# Fitting a helical minibinder to an SCP2 domain

A phenylalanine sits on a helix of our target, an SCP2 domain-containing protein from Pseudomonadota. Together with nearby methionines and a leucine, its ring forms an oily patch bordered by loops and a strand.

The target sequence: MPSATDLIQQLPTAFDAAAAAGTECTIQFNVSEPMHLLIRNGHCEAKRGSAASPDVSLTMDDADFVALMTGELNGMSAFMTGKLTVDGDLMLAQRLTQWFEAGKLG

The starting minibinder, 87 residues long: SNFFKRNGGGLAEFLKARKVYKKRKELAKRVAEEGDEEALKELNKLINTPDYKEMVEAAKQVRKEAKSPEEARERGEEFTKELLKEQ

Folding the sequences together gives this model.
């Protein structure tokens, strides 16, 4: 079973640059081992640790994050029930779901 | 509520947290069920208010005393249930 860290490290390989064209942002994942994504010029990189000024921060425990990334947990449902805490740009967080193809994370 | 006494919060702080939590739930439901884009814009505004951020910090404090990730989740769920009590 993939860990939250494993899934975040795979996100660059599932990144749809055309869907995200023109967007530059930093996405923080506050899971047990914090990580962040740097997105710019159609490129996506995963980095360990906390970014200085993320555009949006997503906080979940690891099990819920894995369920979210594998499609077992709906993102808005997780947000509504408090399993996902969003700080910053919620509109960006919603667009983000369209930039990564879940079937390519395996 | 016992957890607000243990965490130094008063009634006013509890009522503010309840108000923003219920507003979040209402707006998120409209987004999920109706695709309501205006509700999504209102949610974006809500999560960036001081009252909402205070509610998030209260939830974090409740989880901080947990001895395991499982206990932290249970404490968070209990906090949410207290905010959603209708009675």
């Amino acid at each position: 079973m993939p860990s939250a860290t494993d899934l975040i490290q795979q996100l660059p390989t599932a990144f749809d640059a055309a869907a995200a064209a023109g967007t530059e942002c930093t996405i923080q994942f506050n899971v047990s081992e914090p990580m962040h994504l740097l997105i710019r010029n159609g490129h996506c990189e995963a980095k360990r640790g906390s970014a200085a000024s993320p555009d949006v921060s997503l906080t979940m425990d690891d099990a819920d994050f894995v369920a979210l990334m594998t499609g077992e947990l709906n993102g808005m449902s997780a947000f509504m029930t408090g399993k996902l805490t969003v700080d910053g740009d919620l509109m960006l967080a919603q667009r983000l779901t369209q930039w990564f193809e879940a079937g390519k994370l395996g | 509520s016992n957890f607000f006494k243990r965490n130094g919060g008063g009634l006013a702080e509890f009522l503010k947290a309840r108000k923003v939590y219920k507003k979040r739930k209402e707006l998120a439901k409209r987004v999920a069920e109706e695709g309501d884009e205006e509700a999504l814009k209102e949610l974006n505004k809500l999560i960036n208010t001081p009252d909402y951020k205070e509610m998030v910090e209260a939830a974090k404090q409740v989880r901080k005393e947990a001895k395991s990730p499982e206990e932290a989740r249970e404490r968070g769920e209990e906090f949410t249930k207290e905010l959603l009590k209708e009675q």

That phenylalanine is F79. Binder helix 2 lies against it and the target's M76 and M80, helix 3 reaches from F79 across to L90, and helix 4 touches the target's T85.

Each design mutates the best one so far, the incumbent, and is compared with it. All structures and binding changes here come from a computer model's assessment of each variant's interface, not from measurements.

## Helix 3 and the patch around target L90

Q: What does I47M, in binder helix 3, do?

A: The predicted effect is negative. I47 nestles among the target's F79, V86 and L90, whereas the methionine variant cannot be placed reliably on the target. Both side chains are hydrophobic, so the stiffer, branched shape of isoleucine may be what fits.

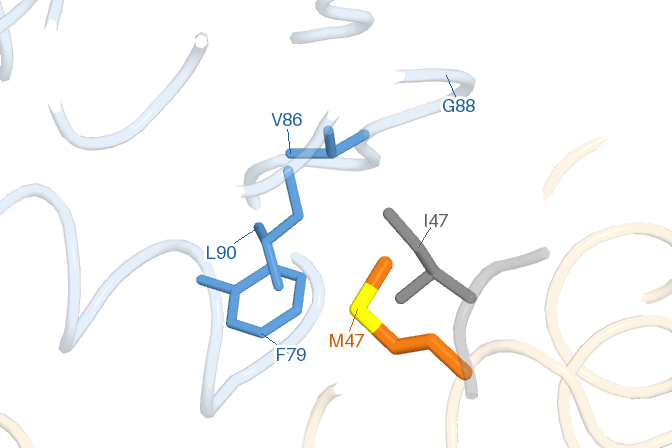
I47M near target F79, V86 and L90, with the old side chain gray, the new one orange and target residues blue. In every panel, a dashed line is a polar contact in that particular model; some don't hold up in repeat predictions, and the text doesn't count them.

Q: How does N44E, a turn earlier, fare?

A: This design is less likely to bind, by the model. N44 rests on target L90 and hydrogen-bonds to its backbone; with glutamate, no dependable complex emerges. A charge that cannot donate a hydrogen bond may be poorly accommodated here.

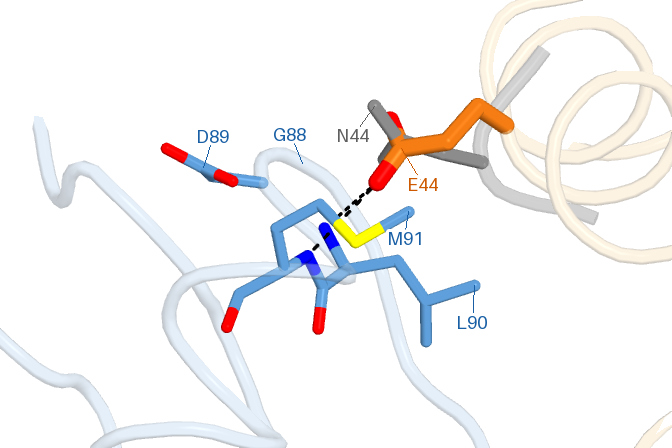
N44E beside target residues G88 through M91.

Q: What about L40N, on the same helix?

A: It is expected to reduce affinity. L40 lies against the target's L90, M91 and Q94, and the variant's placement is uncertain. Polar asparagine is probably a poor cover for that largely greasy surface.

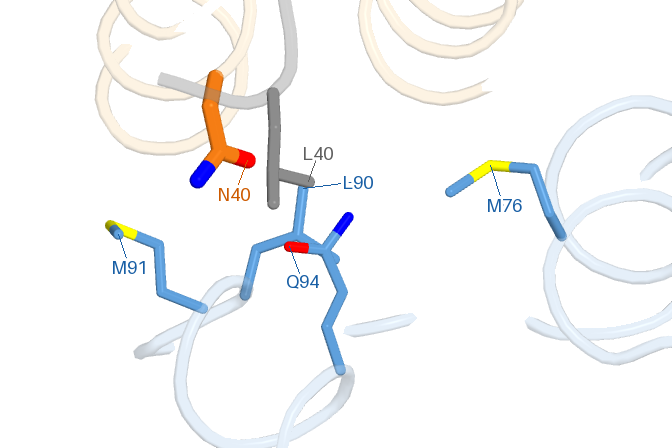
L40N with target M76, L90, M91 and Q94.

Q: What happens when L43D and I47V come together?

A: The predicted effect is strongly negative. Binder L43 and I47 both touch target F79 and L90, and the double mutant finds no convincing fit. Burying aspartate's charge is the likelier problem, but valine also removes a carbon, and the two effects cannot be separated.

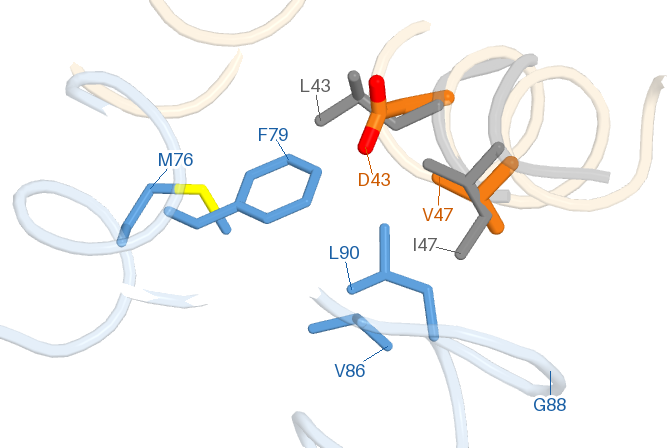
L43D and I47V, laid onto the earlier design's pose, near target F79, V86 and L90.

Q: And N44G, which removes a side chain entirely?

A: The predicted effect is neutral, and the starting design stays the incumbent. Glycine gives up the hydrogen bond to target L90 and only grazes that residue, which suggests the bond is dispensable.

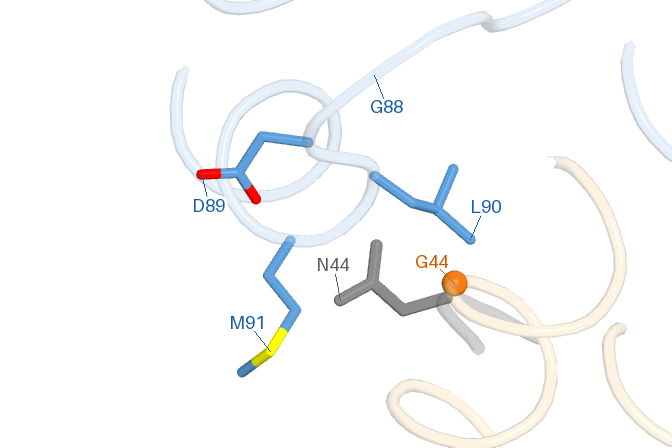
N44G alongside target G88, D89, L90 and M91.

Q: How does N44M compare?

A: By the model, it is far less likely to bind. Asparagine's contacts with target L90 give way to an unresolved binding arrangement. Since glycine is tolerated, the cost probably lies in accommodating methionine rather than in losing the hydrogen bond.

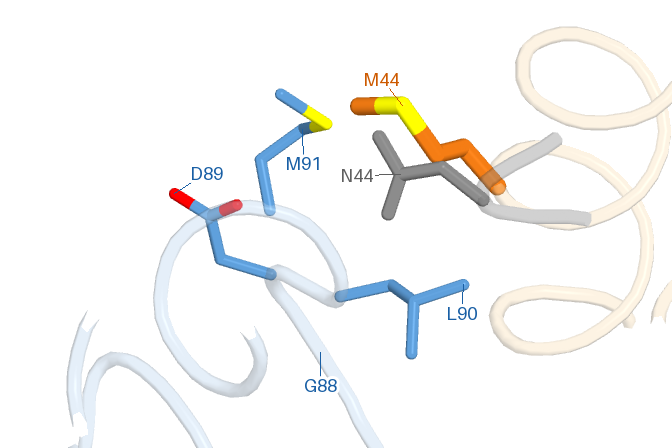
N44M next to the target's G88 to M91 stretch.

## Helices 4 and 2

Q: What comes of A59R, in helix 4?

A: It is expected to enhance affinity, and this design becomes the incumbent. Alanine has no consistent partner, while arginine reaches the target's loop residue G82 and hydrogen-bonds to its backbone. Exposed loop carbonyls are natural acceptors for this long donor. Binder Y21 and T80 also gain hydrogen bonds, to the backbones of target M80 and T81 respectively.

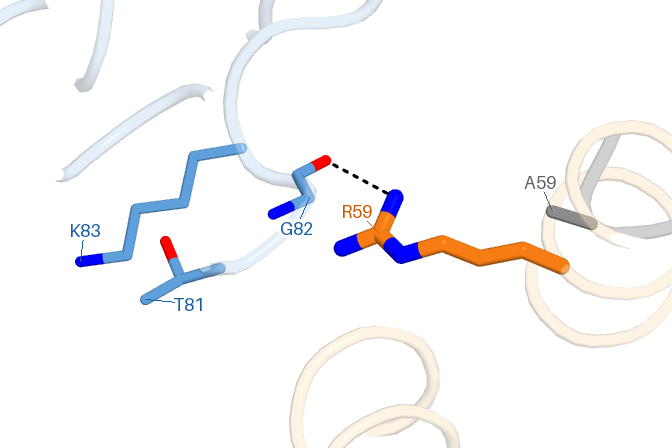
A59R with target T81, G82 and K83.

Q: With R59 in place, what does K25V do in helix 2?

A: The predicted effect is positive, so V25 is carried forward. In this background lysine only brushes target M80, and valine does the same. The contacts do not explain the gain.

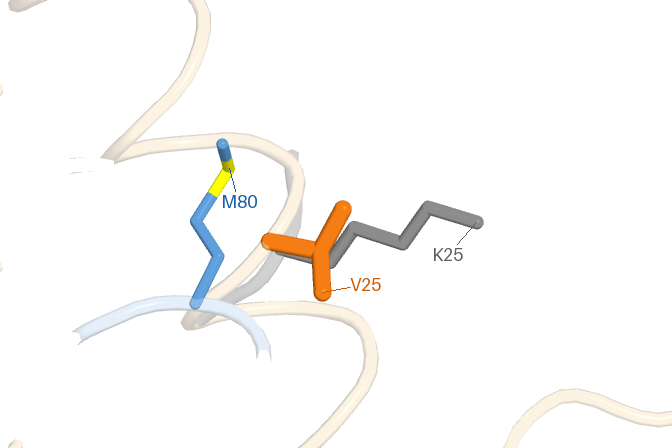
K25V beside target M80.

Q: Back on helix 4, how does R63G fare?

A: It makes the design less likely to bind, by the model. The incumbent's R63 forms a salt bridge with target D61, while glycine makes no lasting contact. Binder R73 pairs with D61 instead, apparently without making up the difference. Glycine may also loosen the helix.

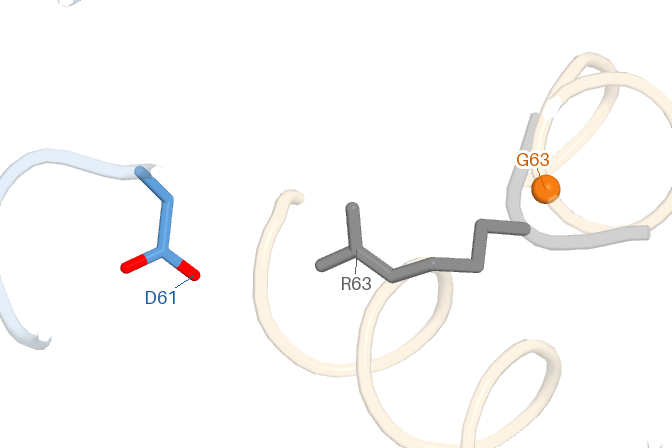
R63G and target D61.

## The surface around target F79 and L90

Q: What does L43Y do to helix 3?

A: It is expected to reduce affinity sharply. Leucine fits against target F79 and L90, but tyrosine leaves the model without a trustworthy complex. The space may be too tight for a ring and too oily for a hydroxyl.

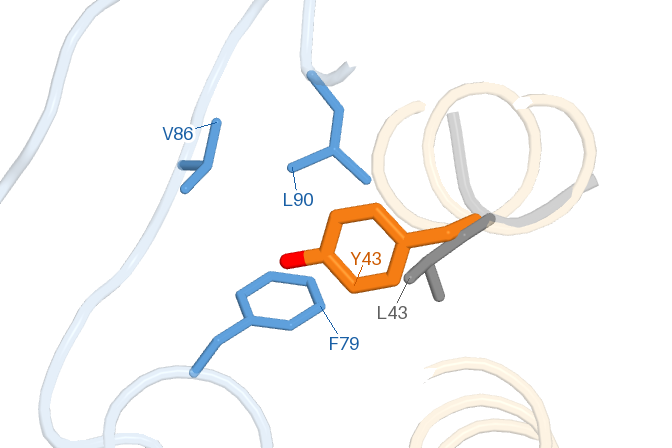
L43Y, superimposed on the earlier design's pose, with target F79, V86 and L90.

Q: What about A28W in helix 2 together with R63K in helix 4?

A: The pair has a large negative predicted effect. Binder A28 sits against target M76, F79 and M80, and R63 pairs with target D61; the variant has no reliable placement. Lysine keeps the charge, which makes tryptophan's bulk the stronger suspect, though this design cannot settle that.

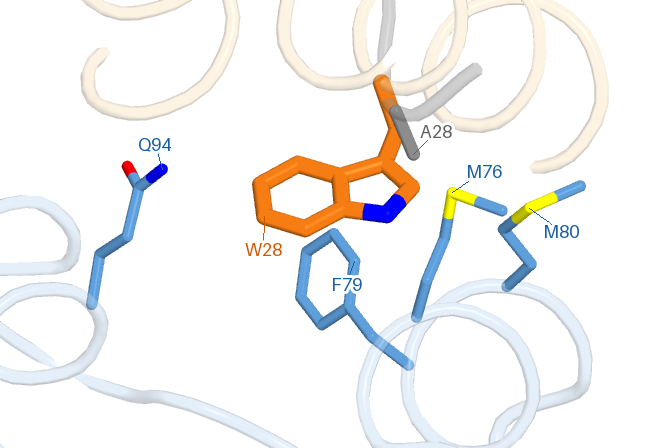
A28W among target M76, F79, M80 and Q94.

Q: How does helix 3 respond to N44W?

A: Affinity is expected to fall. Tryptophan spreads over target G88 through M91 and trades asparagine's backbone hydrogen bond at L90 for one at G88. Binder V25 settles onto target M80, but binder N48 loses its own bond to G88. The wider contact may come at that neighbor's expense.

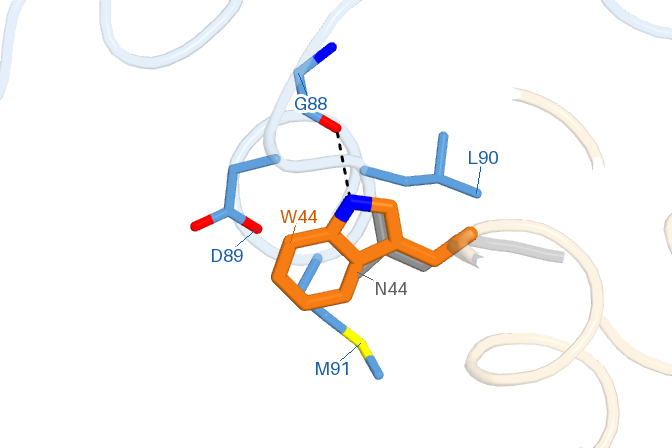
N44W with target G88, D89, L90 and M91.

Q: What follows from combining K29R in helix 2 with L43F?

A: Binding becomes much less likely, by the model. Binder K29 touches target M80, and L43 touches F79 and L90, while the variant's contacts cannot be read with confidence. Neither mutation is isolated, but the L43Y result points toward a ring at position 43 as the trouble.

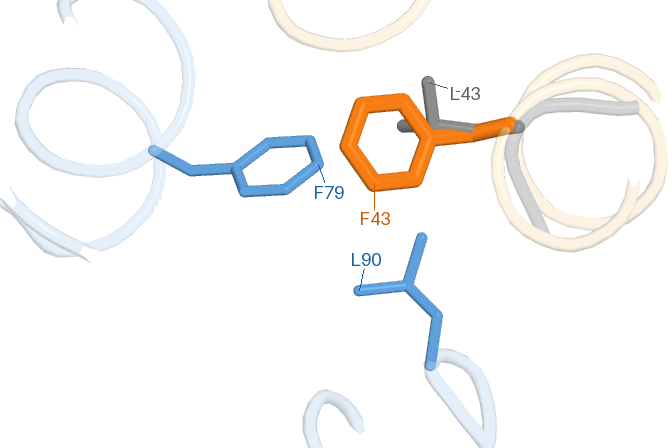
L43F, overlaid on the earlier design's pose, near target F79 and L90.

## A binder loop and helix 2

Q: Does G10I, in a loop, change anything?

A: The predicted effect is negligible, and the mutation is not kept. Neither glycine nor isoleucine makes a persistent contact with the target, so the added hydrophobic surface seems to have nothing there to cover.

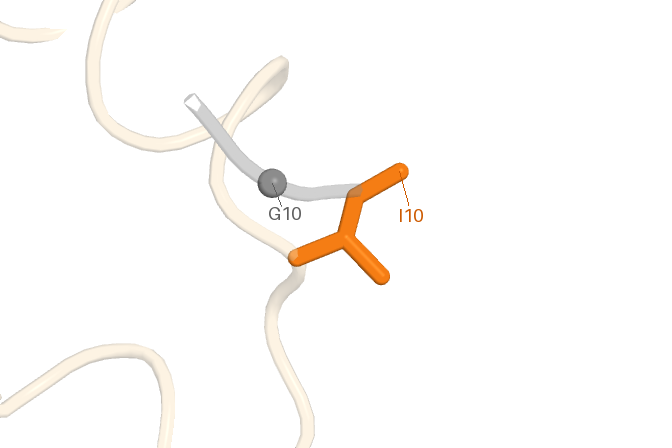
G10I, with no target residue close enough to draw.

Q: What do Y21S and V25N do together in helix 2?

A: They are expected to enhance affinity greatly, and both enter the incumbent. Serine gives up tyrosine's hydrogen bonds to the backbones of target M80 and T81. Meanwhile N25 rests on M80 and bonds to its backbone, where valine only skimmed it.

Binder R24 now leans on target M80 and binder T80 on target T81, while binder V31 leaves target M76. Perhaps a short hydrogen-bonding side chain lets the helix seat better than bulky tyrosine does, but neither mutation can be credited alone.

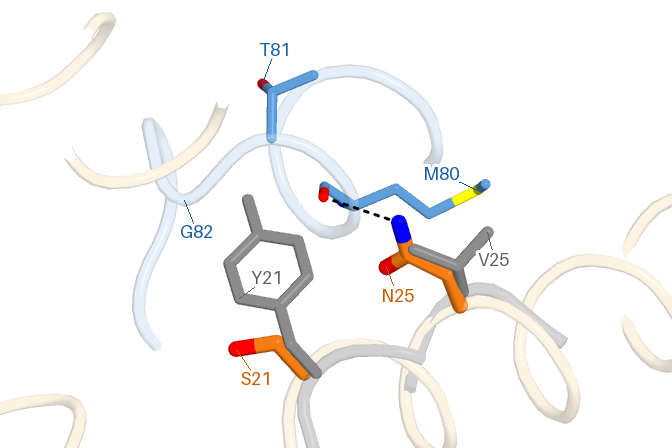
Y21S and V25N near target M80, T81 and G82.

Q: What about the neighboring mutation R24A?

A: The design is about as likely to bind, by the model, so R24 stays. Arginine covers target F79 and M80 and bonds to the M80 backbone, whereas alanine hardly reaches F79. Binder R59 moves its hydrogen bond from target G82 to T85, and binder T80 loses its bond to target T81. This polar network seems able to rearrange at little cost.

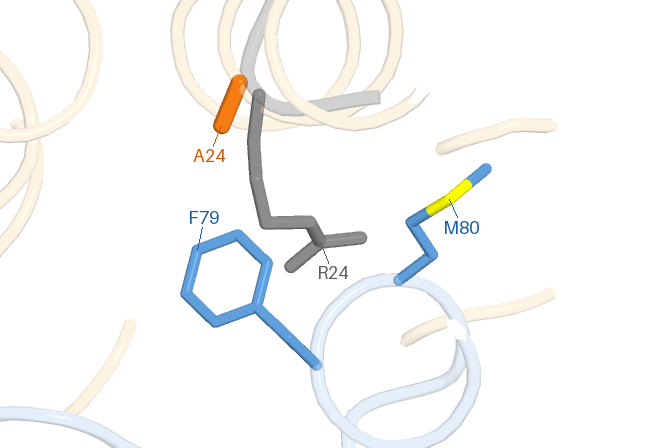
R24A beside target F79 and M80.

## Where helices 2 and 3 meet target F79

Q: How does I47M fare in this incumbent?

A: The predicted effect is strongly negative. Methionine touches the same target residues as isoleucine: F79, V86 and L90. However, binder N48 loses its hydrogen bond to target G88, and binder K53 its salt bridge with target D87. The longer side chain may nudge nearby polar pairs apart.

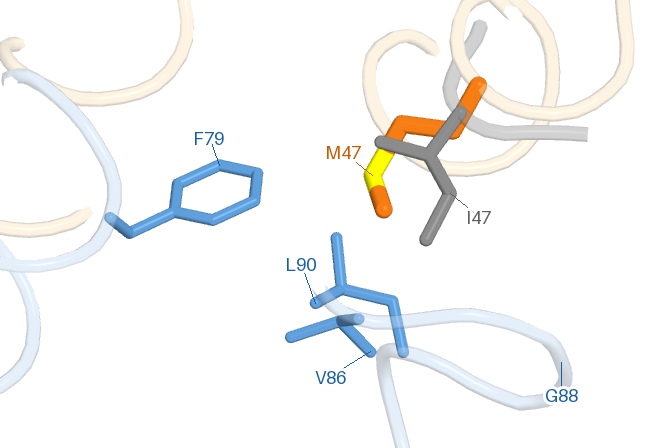
I47M among target F79, V86, G88 and L90.

Q: And A28W on its own?

A: A steep drop in affinity is expected. Alanine tucks against target F79 and M80, and tryptophan adds M76 and Q94. Binder E77 gains a salt bridge with target K83, but binder I47 loses touch with F79. The large ring plausibly props the interface open, which could also account for the A28W and R63K result.

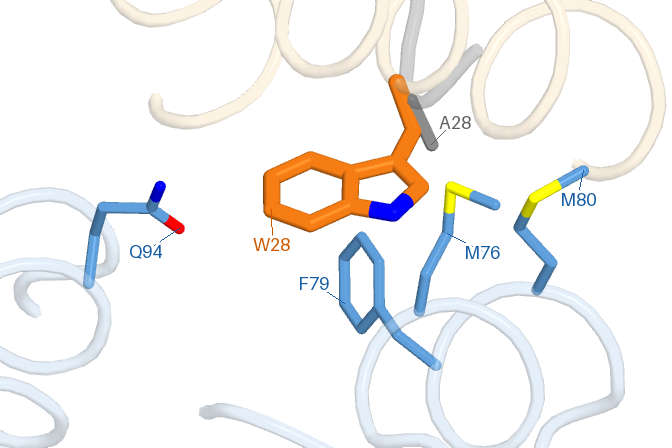
A28W with target M76, F79, M80 and Q94.

## The whole interface

The best design carries Y21S, K25N (by way of valine) and A59R. By the model, it is far more likely to bind than the start, and its interface is predicted with confidence.

Its sequence: SNFFKRNGGGLAEFLKARKVSKKRNELAKRVAEEGDEEALKELNKLINTPDYKEMVEARKQVRKEAKSPEEARERGEEFTKELLKEQ

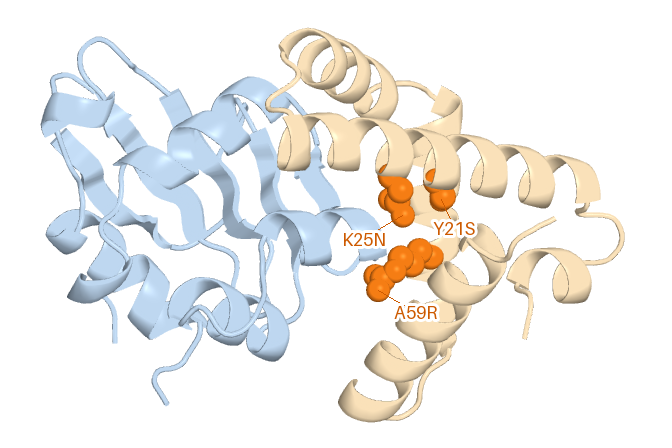
The final complex, with the target pale blue, the binder pale orange and side chains that differ from the start as orange spheres.

What does this target want? The predictions favor a closely fitted aliphatic core: binder L43 and I47 against target F79 and L90, L40 against L90 and M91, and a small alanine at 28 beside F79 and M80.

Around that core, they favor polar side chains that reach the target's backbone and acidic residues. Binder N25, paired with a small serine at 21, bonds to target M80, R59 to G82 and N48 to G88, while binder R63 and K53 pair with target D61 and D87. N48 and K53 are never mutated, so their support is indirect. Binder positions 10 and 24 tolerate the mutations tried, and 44 accepts asparagine or glycine.

The predictions argue against aromatic rings or aspartate at 43, tryptophan at 28, methionine at 47, asparagine at 40, glycine at 63, and glutamate, methionine or tryptophan at 44. In the core, they favor a side chain that fits over one that merely touches more of the target.